Client: The target is an NlpC/P60 domain-containing protein from a Verrucomicrobiota bacterium.

Target sequence: MSGKTARLRFGKAAAPKNAPLAIKRAIWAANQLRHKRYRYGGGHKSFDDRGYDCSGTISYVLGAAGLISSPMSSTEFRNYGDRGLGRWITIYAREGHTFAVIAGLRLDTTPYDRYTGKWAPRWQTIYRPPRGFDARHPIGL

Starting minibinder: MTPFEQVAEAANAALKIIWAFVDEGVNDPRELRRLRRLIRRLKRLRRRYGRQLDDGLPDVIEYAEAFAARQ

Here is the predicted structure of the unmutated complex.
């Protein structure tokens, strides 16, 4: 894939050809979660778990990318890395929830229709304004 | 049980009920009553333990309440 945007097909994202290795690893890791369900507290005892919550999901992909060494909560992500939008990855965090945009694709555990939709760590394509979230990114990304 | 373990037990039990309704076509009034009791328990736990347990708990409560209200 050329450019900075990943392509989504059958729940898996294809990383941009020119993406940094850490970003490719993050995307590949997120693809591994496509069969996992939401689980409150999931991903916090270790990166590898049976199910994942919001911050457990983000911790899993950042850990696989070598960008964190242990799982983090949504509150901890509010102070992660540098403030603002990243070139390749932005972590959006507020008290009680976190998601990421990686190469233009949203990775989140709550769907657009969060009241009727299935909660699970998934790539999502519907734009949702990040109102009320702090934007953070790994240094240099 | 720690506050986190109490919340996790109740939250995941509530989600399991909801997803049985959604995924398996369950329509059992006893399970709906159990879900409503779990929602009340989650609200009490949130009030009692507050900011210690901020990671996803408000969203789970809101989701479960919206589901129960549609039944």
């Amino acid at each position: 894939m050329s450019g900075k945007t990943a392509r989504l097909r059958f729940g898996k994202a294809a990383a941009p050809k020119n993406a940094p290795l850490a970003i490719k690893r993050a995307i590949w890791a997120a693809n591994q979660l496509r069969h996992k369900r939401y689980r409150y507290g999931g991903g916090h005892k270790s990166f590898d778990d049976r199910g994942y919550d919001c911050s457990g999901t983000i911790s899993y992909v950042l850990g696989a990318a070598g960008l964190i060494s242990s799982p983090m909560s949504s509150t901890e992500f509010r102070n992660y890395g540098d403030r603002g939008l990243g070139r390749w990855i932005t972590i959006y965090a507020r008290e009680g929830h976190t998601f990421a945009v990686i190469a233009g694709l949203r990775l989140d555990t709550t769907p657009y229709d969060r009241y009727t939709g299935k909660w699970a760590p998934r790539w999502q394509t519907i734009y949702r304004p990040p109102r009320g979230f702090d934007a953070r990114h790994p240094i240099g990304l | 049980m720690t506050p986190f373990e109490q919340v996790a037990e109740a939250a995941n039990a509530a989600l399991k009920i909801i997803w049985a309704f959604v995924d398996e076509g369950v329509n059992d009034p006893r399970e709906l009553r159990r879900l409503r009791r779990l929602i009340r328990r989650l609200k009490r736990l949130r009030r009692r333990y507050g900011r210690q347990l901020d990671d996803g708990l408000p969203d789970v409560i809101e989701y479960a309440e919206a589901f129960a209200a549609r039944q």

Consultant: All structures and shifts in binding discussed here are computed predictions, with no measurement to confirm them.

Client: What does mutating the binder's Ala11 to Phe do?

Consultant: Ala11, in helix 1, rests against target Tyr40. Predicted affinity falls sharply. Phe also reaches target Tyr38, but binder Asp55 loses its backbone hydrogen bond to Tyr40, so the ring may disturb the nearby fit.

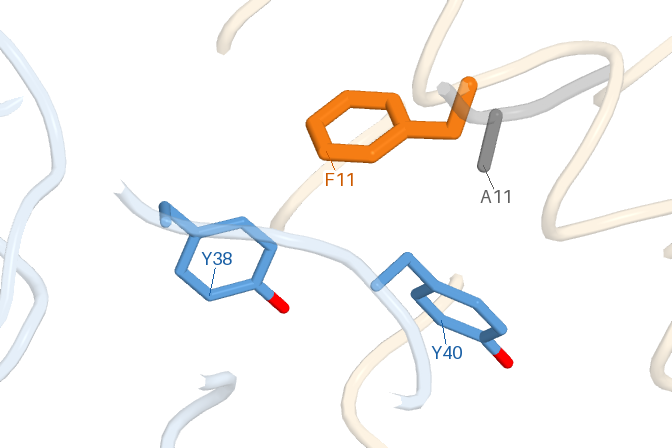
Ala11 to Phe beside target Tyr38 and Tyr40, with the old side chain gray, the new one orange and target residues blue. In every panel, a dashed line is a polar contact in that particular model; the description keeps to bonds found in a majority of the models.

Client: And Asn12 to His with Arg51 to Val?

Consultant: Asn12 contacts target Arg39 and Tyr40, hydrogen-bonding to the latter's backbone; loop residue Arg51 has no stable partner. This variant is far less likely to bind, by the model. No reliable pose emerges. Losing Asn12's bond could matter, though neither mutation is tested alone.

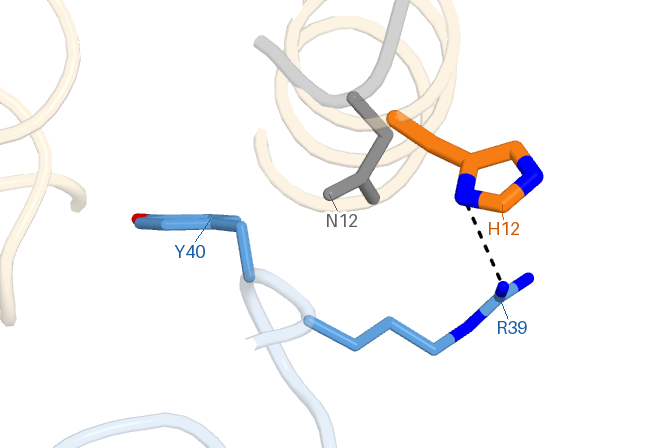
Asn12 to His, with target Arg39 and Tyr40.

Client: What about Asn12 to Ser and Ala66 to Leu?

Consultant: Asn12 holds that backbone bond, and Ala66, in helix 3, touches target Tyr115. The pair is predicted to be strongly deleterious. Leu reaches target Arg114 and Tyr115, but Ser makes no lasting contact, perhaps being too short. Binder Asp59 also trades target Arg94 for His97.

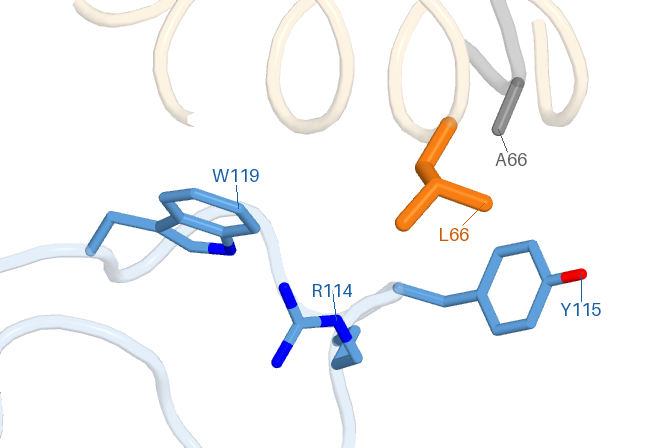
Ala66 to Leu, with target Arg114, Tyr115 and Trp119.

Client: Trp19 to Asp, Gly56 to Gln, Val60 to Tyr and Arg70 to Leu?

Consultant: Trp19 lies against target Tyr38 and Trp119, and Val60 against Trp119. Gly56 and Arg70 hydrogen-bond to the target backbone at Gly96 and Tyr115, respectively. Predicted affinity drops steeply. The binder cannot be placed with confidence, plausibly because several contact points change together.

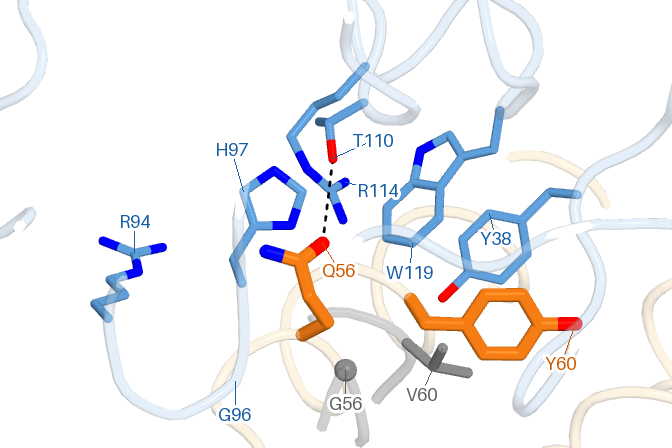
Gly56 to Gln and Val60 to Tyr, with target Tyr38, Gly96 and Trp119.

Client: How about Leu53 to Arg?

Consultant: This loop leucine only grazes target Tyr40. The mutation is predicted to be beneficial and enters the baseline. Arg also just brushes Tyr40, but binder Asp54 no longer sits near target Glu95, so reduced repulsion between those acids may help.

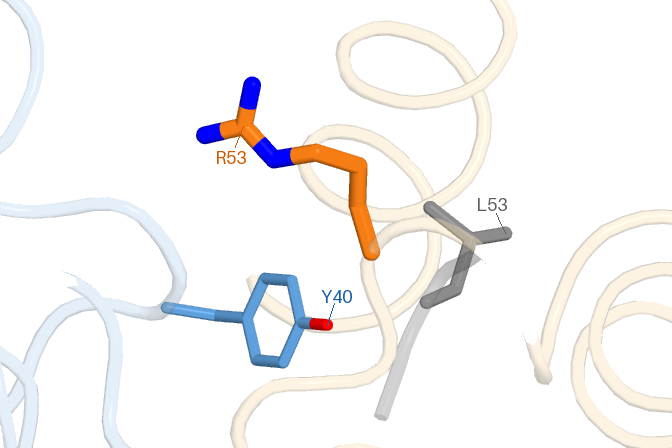
Leu53 to Arg, with target Tyr40.

Client: Phe4 to Glu, Ala11 to Met, Asp23 to Lys and Gly56 to Asp?

Consultant: Phe4, Ala11 and Gly56 meet target Gly41, Tyr40 and Gly96, respectively; Asp23 forms salt bridges with target Arg37 and Lys118. The set is predicted to be neutral, so the baseline stays. The pose differs, however: Asp56 meets target Ala14, Ala15 and Trp28, while the other three disengage. A similar outcome can hide a different interface.

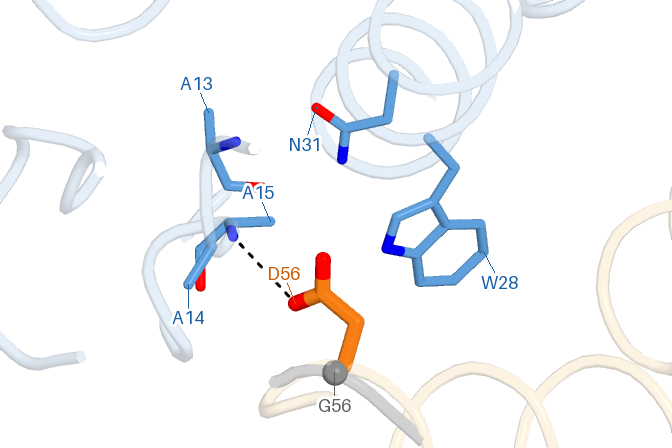
Gly56 to Asp near target Ala14, Ala15 and Trp28, with the old binder overlaid on the new pose.

Client: What of Asp59 to Leu with Tyr63 to Phe?

Consultant: In helix 3, Asp59 pairs with target Arg94 and Arg114. Tyr63 contacts target Arg114, Tyr115 and Trp119 and hydrogen-bonds to Gly117's backbone. Predicted affinity rises, and both mutations are kept. In a shifted pose, both new residues meet Trp119, while binder Asp55 takes over Arg94. Better hydrophobic cover of the tryptophan is a plausible reason.

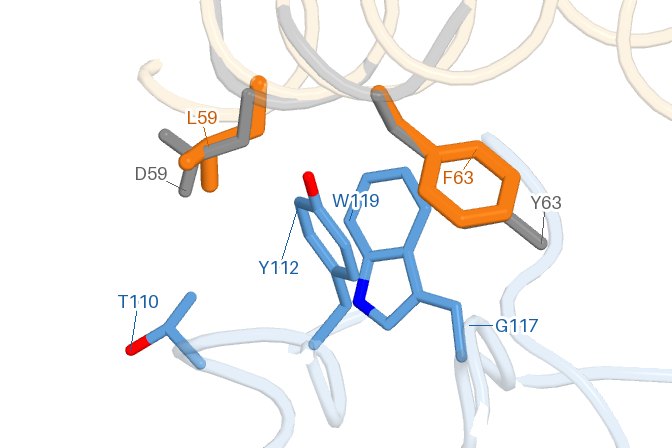
Asp59 to Leu and Tyr63 to Phe near target Tyr112, Gly117 and Trp119, with the old binder overlaid on the new pose.

Client: And Leu57 to Lys?

Consultant: Leu57, in helix 3, now only skims target Tyr40. By the model, binding becomes much less likely. No dependable pose appears. So slight a contact hardly explains this; perhaps the leucine supports the binder's own fold.

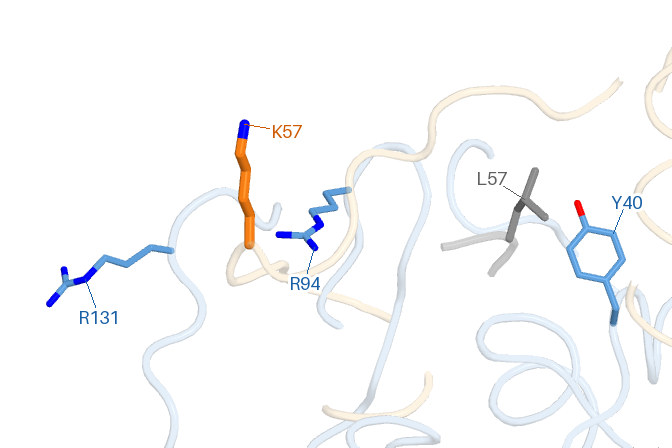
Leu57 to Lys, overlaid on the earlier pose, with target Tyr40, Arg94 and Arg131.

Client: Ala8 to Met, Arg53 to His, Leu57 to Tyr and Ala66 to Phe?

Consultant: Ala8 sits against target Tyr40, which Leu57 brushes. Arg53 grazes target Ser73, Ser74 and Gly96, and Ala66 now lacks a partner. The predicted loss is large. Met and Tyr contact Tyr40 and Phe reaches target Tyr115, but His disengages and binder Asn12 leaves target Arg39. Crowding around Tyr40 is one possibility.

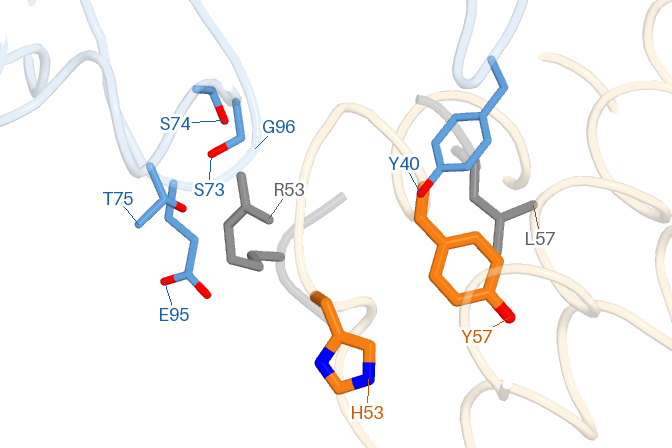
Arg53 to His and Leu57 to Tyr, with target Tyr40, Ser73, Ser74 and Gly96.

Client: Ala11 to Asn, Leu15 to Ile, Trp19 to Phe and Val60 to Met?

Consultant: Ala11 touches target Tyr40. The others all meet target Trp119, with Leu15 also on Tyr38 and Trp19 on Arg37. This combination is predicted to be highly deleterious. Its placement is uncertain; added polarity and altered shapes may spoil the fit against those rings.

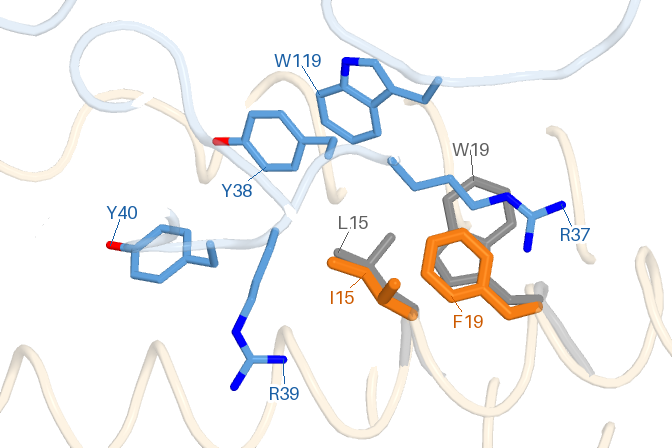
Trp19 to Phe and Leu15 to Ile, overlaid on the earlier pose, with target Arg37, Tyr38 and Trp119.

Client: What about Val60 to Tyr alone?

Consultant: Val60 leans on target Trp119. Predicted affinity falls a long way. Tyr keeps that contact, but the pose moves and binder Asp55 loses its bonds to target Arg94 and Gly96. The ring is probably too bulky here.

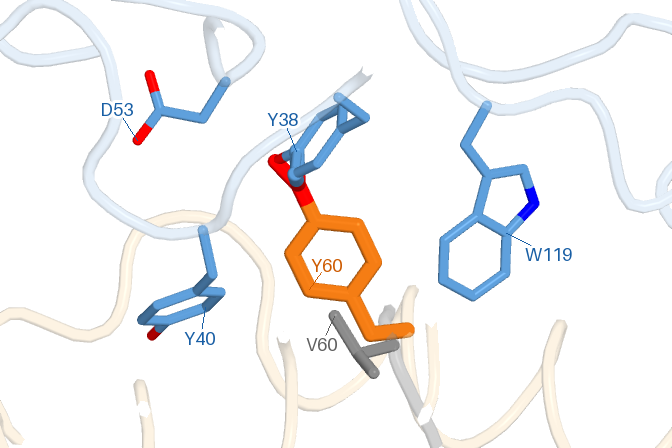
Val60 to Tyr near target Tyr38, Tyr40 and Trp119, with the old binder overlaid on the new pose.

Client: Ala11 to Phe together with Val60 to Leu?

Consultant: Ala11 and Val60 contact target Tyr40 and Trp119, respectively. Predicted affinity is about level, leaving the baseline unchanged. The pose shifts, with Phe spanning target Tyr38, Tyr40 and Trp119 and Leu retaining Trp119. Phe11 seems better tolerated than before, possibly because its neighbors have changed.

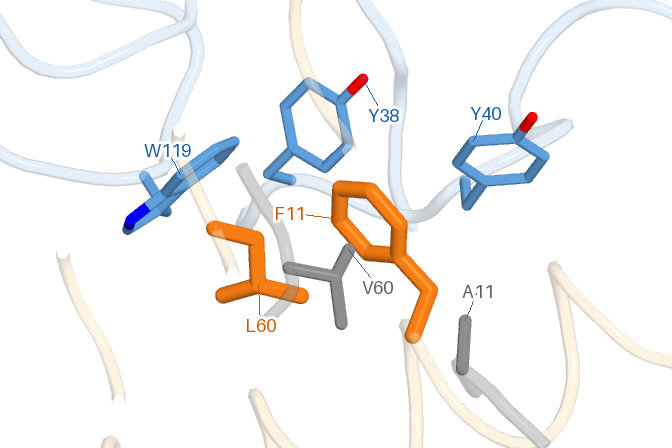
Ala11 to Phe and Val60 to Leu, with target Tyr38, Tyr40 and Trp119.

Client: And Ala11 to Phe and Val60 to Leu, plus Val22 to Glu and Pro58 to Ala?

Consultant: Ala11 and Val60 sit as before; Val22 grazes target Arg37, and Pro58 has no regular partner. This variant is more likely to bind, by the model, and becomes the baseline. Phe and Leu repeat their aromatic contacts, while Glu and Ala make no persistent ones. The added pair apparently makes the difference, though contacts don't explain how; replacing proline might steady helix 3.

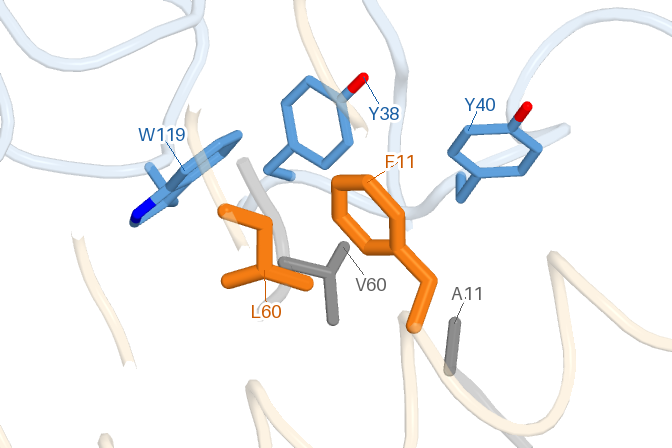
Ala11 to Phe and Val60 to Leu in this variant, with target Tyr38, Tyr40 and Trp119.

Client: What does Arg51 to Asp do?

Consultant: This loop arginine lightly touches target Tyr40. The mutation is predicted to be deleterious. Asp finds no partner, binder Asp55 loses its backbone bond to target Gly96, and binder Glu62 its salt bridge to target Arg114. Another acid near binder Asp54 and Asp55 may unsettle the loop.

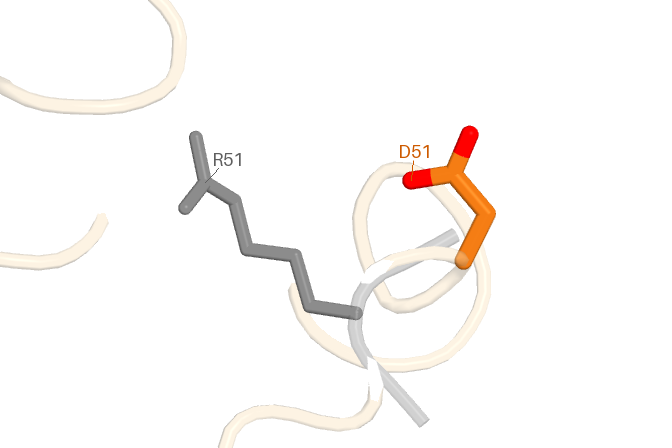
Arg51 to Asp, with the old binder overlaid on the new pose and no target residue close enough to draw.

Client: And Asp55 to Gln?

Consultant: Asp55, at the start of helix 3, salt-bridges target Arg94, shares a backbone hydrogen bond with Gly96 and touches His97. Predicted affinity falls. Gln still meets Arg94 and His97, and its backbone bonds to target Glu95, but the salt bridge is gone. The charge probably matters.

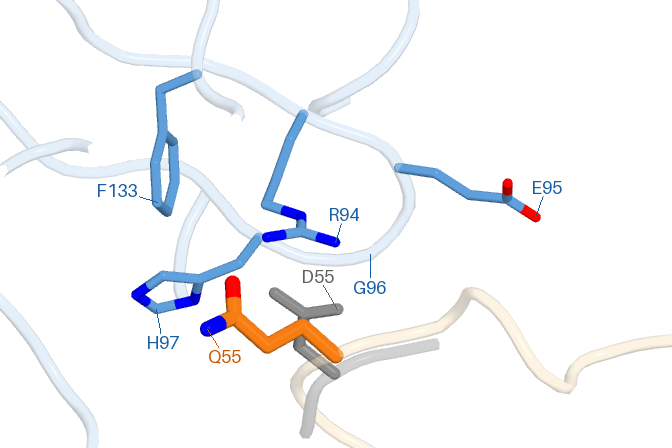
Asp55 to Gln, with target Arg94, Glu95, Gly96 and His97.

Client: Asp55 to His with Glu62 to His?

Consultant: These acids pair with target Arg94 and Arg114, respectively. The model makes binding far less likely. His55 contacts the target much as Gln did, His62 scarcely reaches Arg114, and in the shifted pose binder Asp54 leaves target Tyr40. Losing both salt bridges is a likely cause.

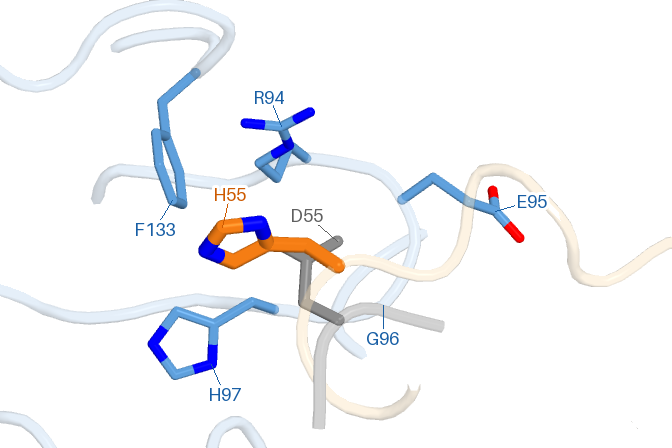
Asp55 to His, with target Arg94, Glu95, Gly96 and His97.

Client: Which design is best overall?

Consultant: The one combining Ala11 to Phe, Val22 to Glu, Leu53 to Arg, Pro58 to Ala, Asp59 to Leu, Val60 to Leu and Tyr63 to Phe. It is predicted to bind far better than the start, with a confidently modelled interface.

Its sequence: MTPFEQVAEAFNAALKIIWAFEDEGVNDPRELRRLRRLIRRLKRLRRRYGRQRDDGLALLIEFAEAFAARQ

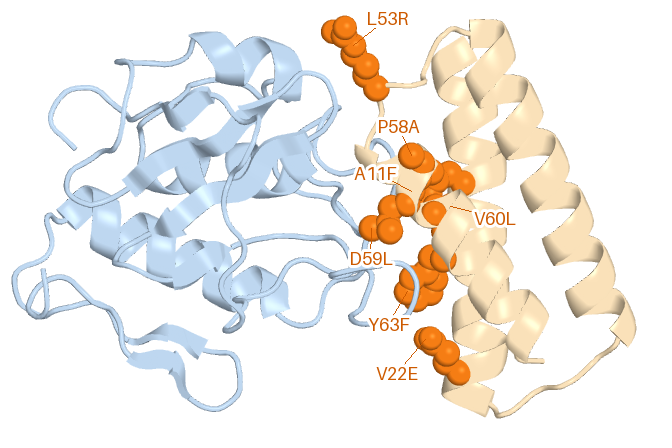
The whole final complex, with the target pale blue, the binder pale orange and mutated side chains as orange spheres.

Client: So what does this target want from a binder?

Consultant: The predictions favor hydrophobic cover for target Tyr38, Tyr40 and Trp119, supplied by binder Phe4, Val7, Ala8, Phe11 and Leu15 in helix 1, and Leu59, Leu60 and Phe63 in helix 3. Phe11 depends on context, faring badly alone in the starting design.

Around that patch, they favor Asn at binder position 12 for target Tyr40's backbone, and acids at 55 and probably 62 for target Arg94 and Arg114. Binder Arg53 and Asp23 add modelled salt bridges to target Glu95 and Arg37.

They disfavor Tyr at binder position 60, Lys at 57, Asp at 51 and removing the charge at 55. Replacing Asn12 also looks risky, although that evidence comes only from paired mutations.